Recognition of a helix-turn-helix protein by a minibinder

A protein surface made of loops and short stretches of helix poses a mixed chemical problem. Its isoleucines and prolines offer nonpolar surface to bury, but they lie among charged side chains and backbone groups that give up water only at a cost. The target here, a helix-turn-helix domain-containing protein from Rhizobiaceae, presented such a surface to a 63-residue minibinder.

Target sequence: MRIPAPPDALRVARALLNLSQRAAAEAAGVPHRYLSIVETSDSRIGTNLELVDFYAASGIVLLGEATIGSEITRAGARWSAPSSPDISKAEKAKFHVEEKRVSFRAARALLNRRQDEIAELTGLSRATVKSLESGKVWQESHRALLTFYESAGVEFVGWGDPVADGYFGIGVRWSSNASGLERPSHPARP

Starting binder sequence: MKTLEEIVKELKKKNKASAPVESDGKPYELVLFNGKAKLVDAEDPDNIVPLPKAIKESIEKLL

The two are predicted to dock like this:
Amino acid sequence: MRIPAPPDALRVARALLNLSQRAAAEAAGVPHRYLSIVETSDSRIGTNLELVDFYAASGIVLLGEATIGSEITRAGARWSAPSSPDISKAEKAKFHVEEKRVSFRAARALLNRRQDEIAELTGLSRATVKSLESGKVWQESHRALLTFYESAGVEFVGWGDPVADGYFGIGVRWSSNASGLERPSHPARP
Amino acid sequence: MKTLEEIVKELKKKNKASAPVESDGKPYELVLFNGKAKLVDAEDPDNIVPLPKAIKESIEKLL
């Protein structure tokens, strides 16, 4: 039997495909409103399962660890990848490849934050956050954003072929220290 | 007929996430997911049927 995915895994899957909620709903054949609901709650099991099927067919692996029925930890998503780096280039060509080792867009989706919220939390401009998500490499800003996400509990997954400038299985998930899954601090007091 | 608590215990022992449940001739499915138990309409799984609070709390303690 298929298993539903937690909301944060569904958000990451959509971010990896670089789809808006409306575009993903259209492609998956589900109502846009229901897609929005399952990305923040466990309340629509049927729609959840439809999205699980759609993301699997799109080459996404949904991540999460649980015993049956228990709370799911280390939720996230990644691109499907070859089982070994030792397969031929022809076999590797069947898989999605990324130019960059990290997806900041996927990390932001895991946290369920807007670009302006990430900019505020990091001290970067929104334009810088947007540019880093599109793949621009500004070494200091890239390092700052990477450090921010890792300290917020994001684990970046995937492995690379540095000779070919390609990376497989790119994605994100909550780190193994899930008890540290808290909102990044804001200077203002509550 | 088994209680929902007995069904949950069997699901955990058998490593299964859901089981069919019938009430008043209507098919439902008890789904264990993300620390919660949900009873859904088997013909429309987006339709969650409310469980009595005491039963829901008792079942979820088993997860």

Every structure and outcome described here was a model's prediction, and none came from an experiment. Each step made one change to the running best, which at first was the starting binder.

The first step made L32→Y in the binder's second strand, and the thing to know about it is that it weakened the predicted interaction. An aliphatic side chain gave way to a larger phenol, but neither version could be placed reliably on the target, so no contact explained the loss.

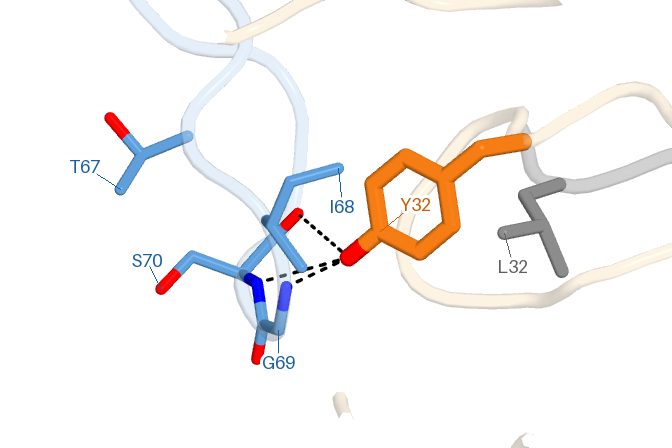
The L32→Y change near target T67, I68, G69 and S70, with the old side chain gray, the new one orange and target residues blue. These views use one predicted model apiece and draw its polar contacts as dashes; the text goes by what most predictions agree on, which may be fewer bonds.

The effect of F33→W, one position along, on predicted binding was negative. Tryptophan enlarged the aromatic ring system and added a hydrogen-bond donor. With the binding geometry uncertain before and after, neither property could be blamed.

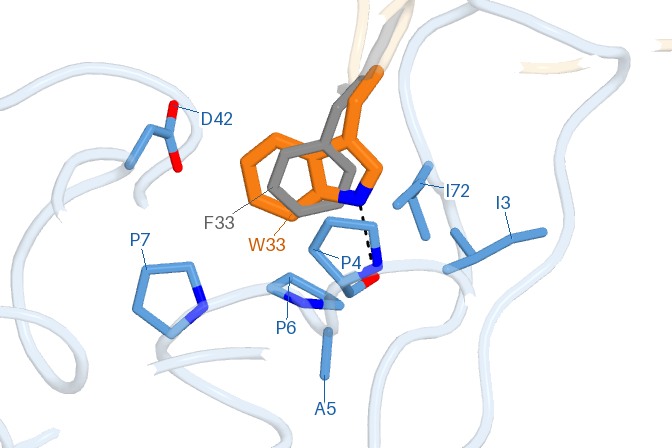
The F33→W change with target I3 through P7, D42 and I72.

The N34→R variant, altered in the following loop, was built from the running best and was modelled as the weaker binder. A short neutral amide became a long cation, though neither had a dependable position against the target from which to read a cause.

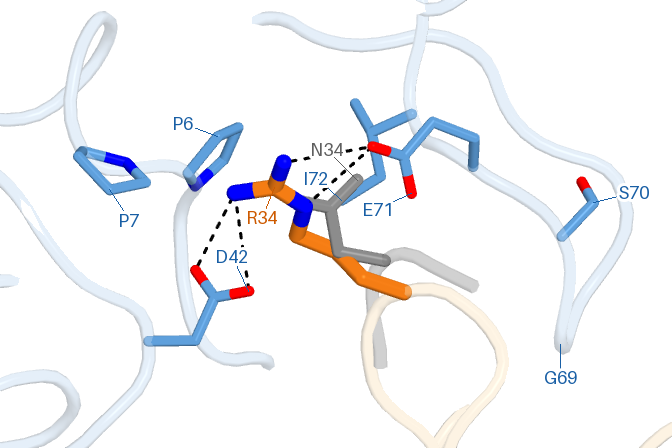
The N34→R change with target P6, P7, D42 and G69 through I72.

The P50→A variant was predicted to be about as good a binder as the running best. Removing proline's ring can loosen a loop such as this one, but the docking remained unresolved, and the change was not kept.

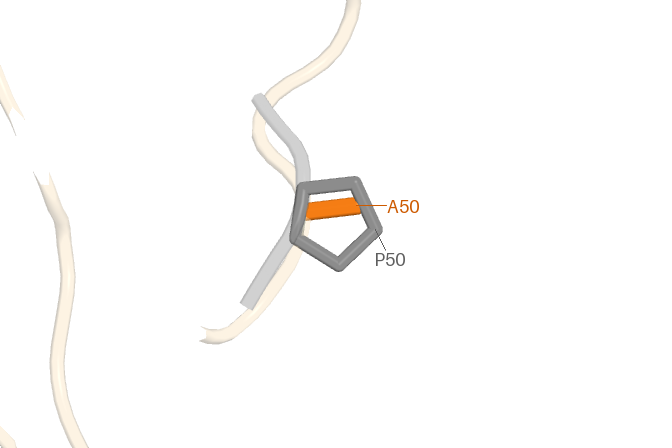
The P50→A change, with no target residue close enough to be drawn.

With K38→Y in the third strand, computed binding fell short of the running best. The change traded a flexible, positively charged side chain for a neutral ring. Neither complex was defined well enough to show why that mattered.

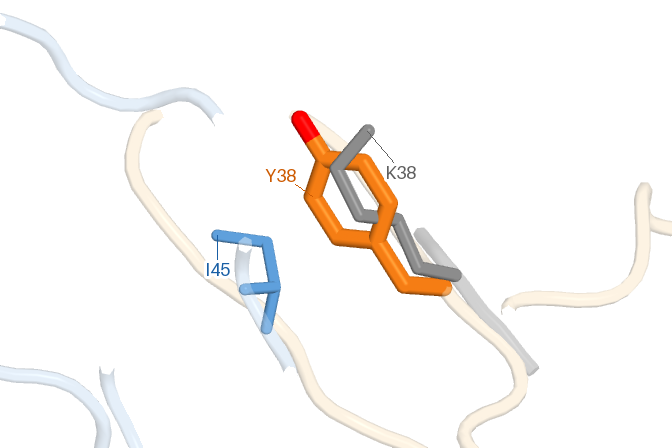
The K38→Y change near target I45, with the old binder laid onto the new pose.

Following K12→Q in the first helix, the complex was predicted to be about equally stable. Glutamine removed a charge while remaining polar and suited to a helix. The binder's placement was still in doubt, and the lysine stayed.

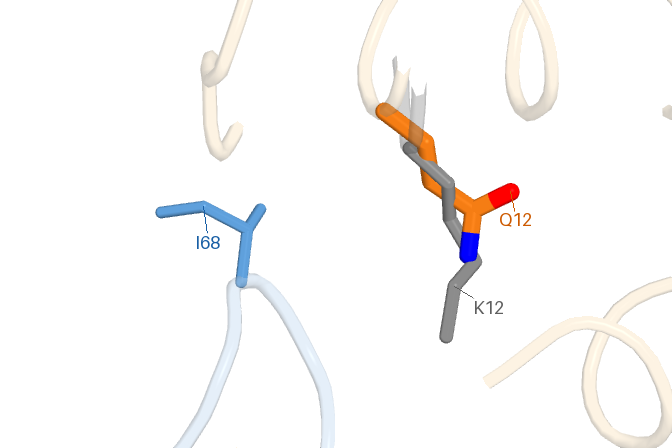
The K12→Q change near target I68.

The loop change D46→G weakened the modelled interaction with the target. It deleted a carboxylate and gave the backbone more freedom, and without a trustworthy arrangement of the two chains these effects could not be separated. The starting binder remained the running best.

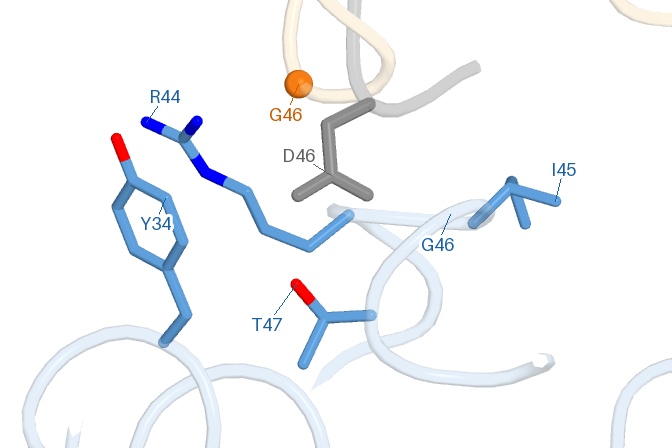
The D46→G change with target Y34 and R44 through T47.

The effect of I48→E, in the same loop, on predicted binding was strongly positive. The binder now took up a well-defined position, yet its E48 made no persistent contact with the target, so direct contacts did not explain the gain. Replacing a hydrophobic side chain with a readily solvated one may have favored a useful loop conformation or discouraged competing orientations. This variant became the running best.

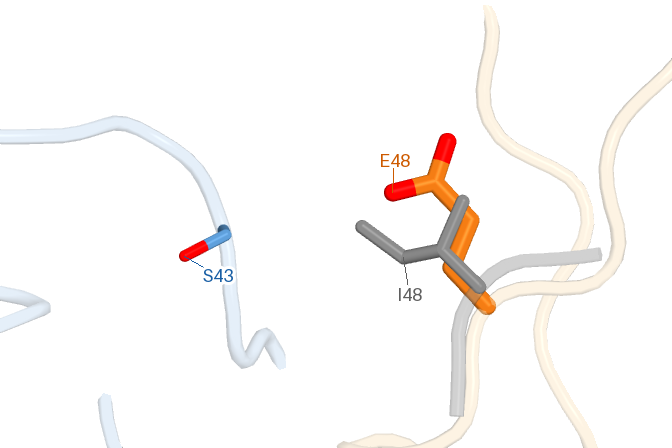
The I48→E change near target S43.

The E29→R variant was built from this new running best and was predicted to be neither clearly stronger nor weaker. In the second strand, binder E29 had only grazed target M1, and arginine found no lasting partner. Charge seemed to matter little at this edge of the interface, and the change was set aside.

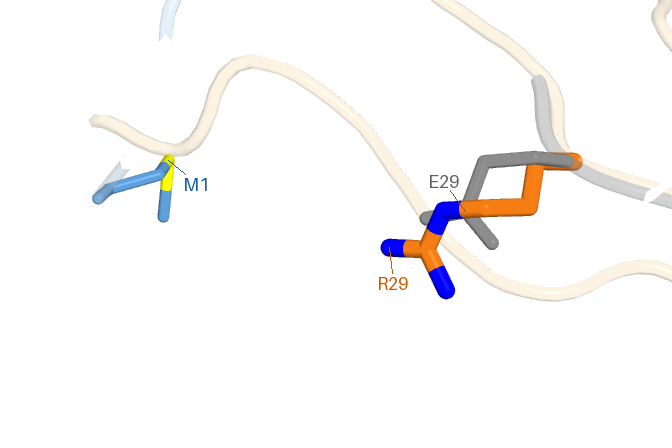
The E29→R change near target M1.

The F33→W variant, now carrying E48, was computed to be a far worse binder than the running best. Binder F33 had nestled against target P4, A5, D42, I45 and I72, a largely nonpolar group well suited to a phenyl ring. Tryptophan kept those neighbors, reached target P6 and hydrogen-bonded to the backbone of target P4.

Nearby, binder N34 lost its hydrogen bond to target D42 and gained a backbone hydrogen bond with target S70, while binder K36 formed a salt bridge with target D42. The larger ring appeared to fit only by rearranging its surroundings, at a cost the added contacts did not repay.

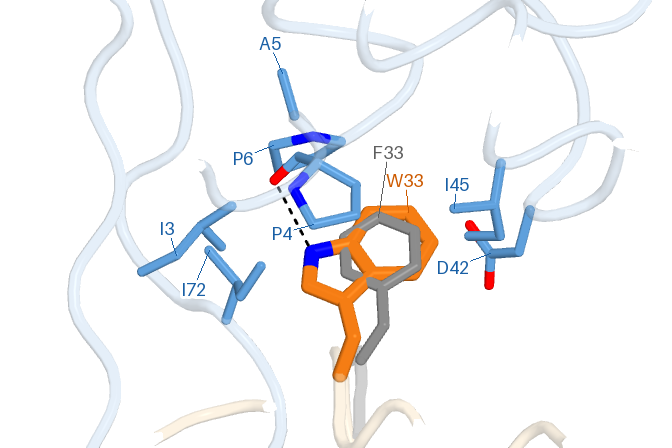
The F33→W change with target I3 through P6, D42, I45 and I72.

In predicted binding, the G35→S variant underperformed the running best. The backbone of this loop glycine had hydrogen-bonded to the backbones of target G69 and S70. Serine kept the bond to G69 but lost the one to S70, bonding instead to the backbone of target E71. Glycine adopts backbone angles that are costly for other residues, which probably helped the two loops meet closely.

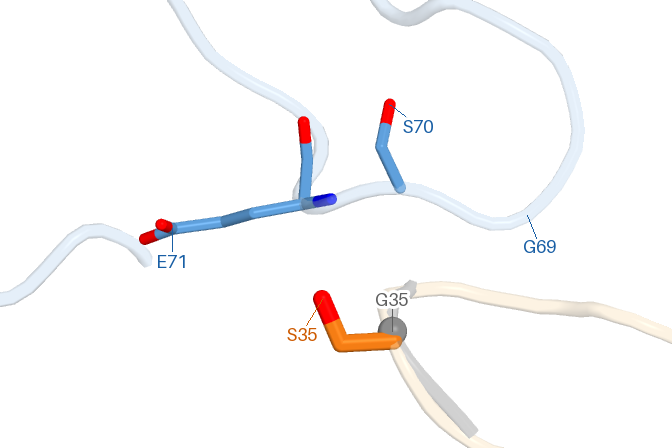
The G35→S change with target G69, S70 and E71.

Following F33→Y, the modelled complex was much less stable. Tyrosine preserved the ring's packing partners and added hydrogen bonds to target D42 and the backbone of target A5, and binder K36 again paired with target D42. The contacts alone did not account for so large a loss. A plausible reading was that the hydroxyl paid more in crowding and lost solvation than it recovered, since a buried hydrogen bond often merely replaces one made with water.

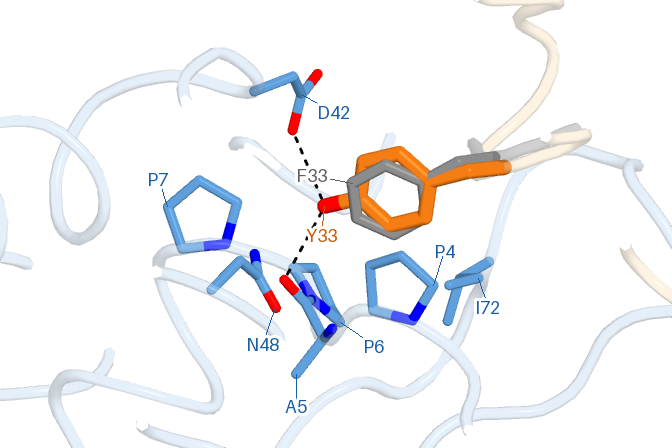
The F33→Y change with target P4 through P7, D42, N48 and I72.

The D46→H change greatly weakened the predicted interaction. Binder D46 had rested against target R44 and G46, forming a salt bridge with R44 and hydrogen bonds to the G46 and T47 backbones and the T47 side chain of the target. With histidine, the binder no longer had a reliable placement at all. A cation beside several hydrogen-bond donors is a natural site for a carboxylate, which a bulkier, mostly neutral imidazole could hardly mimic. Loss of that carboxylate may also have explained the earlier result with glycine.

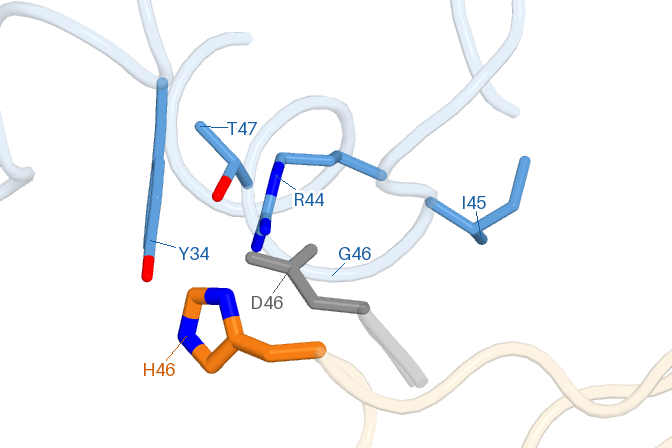
The D46→H change with target Y34 and R44 through T47, the variant laid onto the earlier design's pose.

The effect of P45→L, at the adjacent loop position, on computed binding was positive. Binder P45 had leaned on target G46. Leucine lay against target I45, and its backbone hydrogen-bonded to that of target G46. Unlike proline, leucine has a backbone NH to donate, as well as a longer nonpolar reach, and either could have contributed. The variant, carrying both L45 and E48, became the running best.

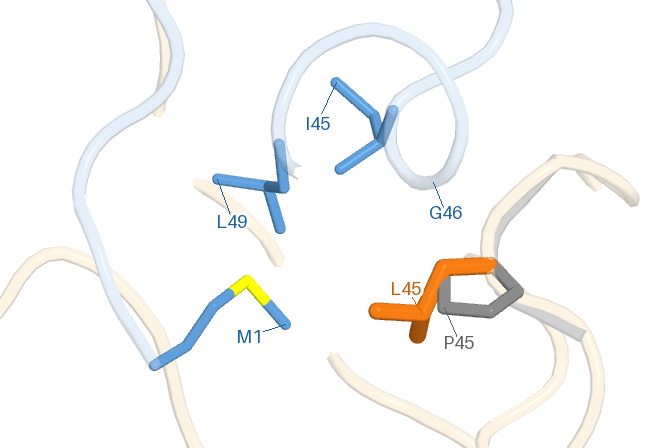
The P45→L change with target M1, I45, G46 and L49.

The F33→Y variant was rebuilt from this running best and was predicted to be by far the weaker binder. Tyrosine again hydrogen-bonded to target D42 and the backbone of target A5, but this time lost touch with target I45. Binder N34 stopped packing against target D42, and binder L45 lost both its contact with target I45 and its bond to target G46. The added hydroxyl seemed to disturb the fit well beyond its own position.

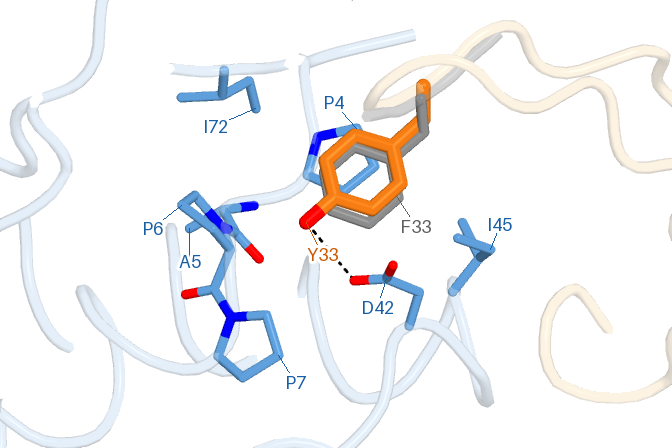
The F33→Y change with target P4 through P7, D42, I45 and I72.

The L11→F variant, altered in the first helix, was a worse predicted binder than the running best. Leucine and phenylalanine each only brushed target I68, so the ring gained nothing there, while binder L45 lost its packing against target I45. The extra bulk may have shifted the way the binder sat.

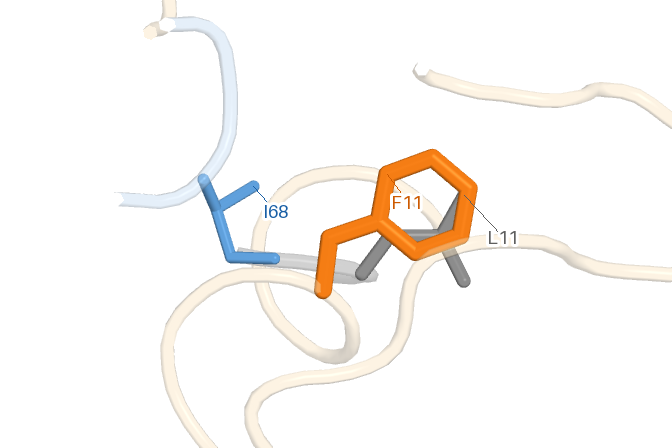
The L11→F change near target I68.

With L63→Y at the binder's C terminus, modelled binding fell below that of the running best. Both side chains lay against target G69, but with tyrosine, binder N15 no longer packed against target I68, nor binder L45 against target I45. Here too, a larger side chain appeared to keep its local contact at the expense of others.

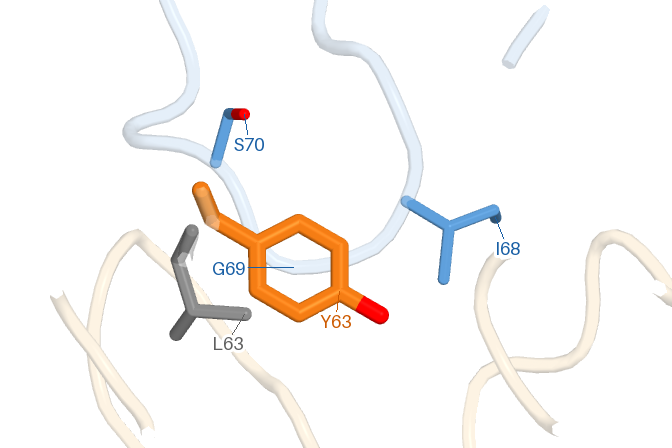
The L63→Y change with target I68, G69 and S70.

Following F33→W in the design carrying L45 and E48, the complex was predicted to be less stable. The indole again reached target P6 and bonded to the backbone of target P4. Target I45 lost contact with binder residues 33 and 45 and met binder V31 instead. Binder N34 gained a backbone bond with target S70 but gave up its hydrogen bond and packing with target D42. As before, the ring seemed too large to leave its neighbors undisturbed.

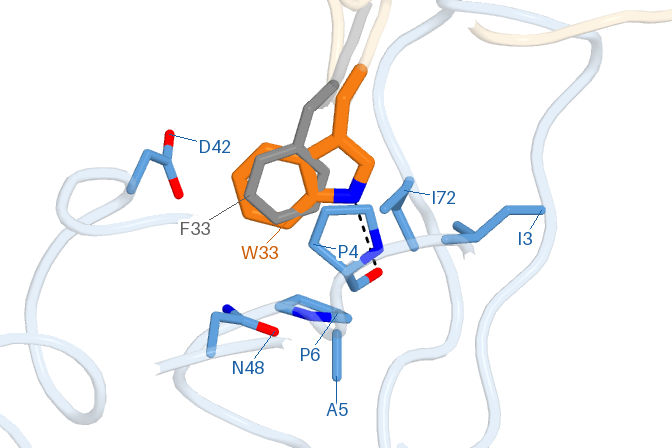
The F33→W change with target I3 through P6, D42, N48 and I72.

The best design overall carried I48→E and P45→L. It was predicted to bind far better than the starting binder, through a confidently modelled interface.

Final binder sequence: MKTLEEIVKELKKKNKASAPVESDGKPYELVLFNGKAKLVDAEDLDNEVPLPKAIKESIEKLL

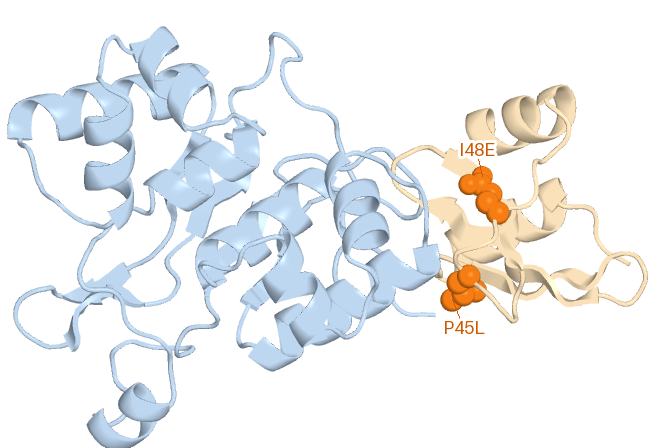
The whole final complex, with the target pale blue, the binder pale orange and the changed side chains, L45 and E48, as orange spheres.

The predictions favored a plain phenyl ring at binder position 33, set among target P4, A5, D42, I45 and I72, and an aspartate at binder position 46 to meet target R44, G46 and T47. Beside the ring, they favored a compact amide at binder N34, hydrogen-bonded to target D42 and the backbone of target I72, followed by a glycine to pair with the backbones of target G69 and S70. Beside the aspartate, they preferred leucine to proline at binder position 45, where it supplied both nonpolar packing and a backbone hydrogen bond. Glutamate was much preferred to isoleucine at binder position 48, although it held no steady contact.

Around this core, binder K38 lay against target D42 and I45, binder N15 and L63 met target I68 and G69 respectively, and binder S18, E29 and V31 gathered at target M1. The predictions argued against removing the carboxylate at binder position 46, lengthening the side chain at 34, adding one at 35, or introducing the aromatic rings tried at 11, 32, 38 and 63. Most consistently, they disfavored a larger, hydrogen-bonding ring at binder position 33, even when it brought new contacts with the target.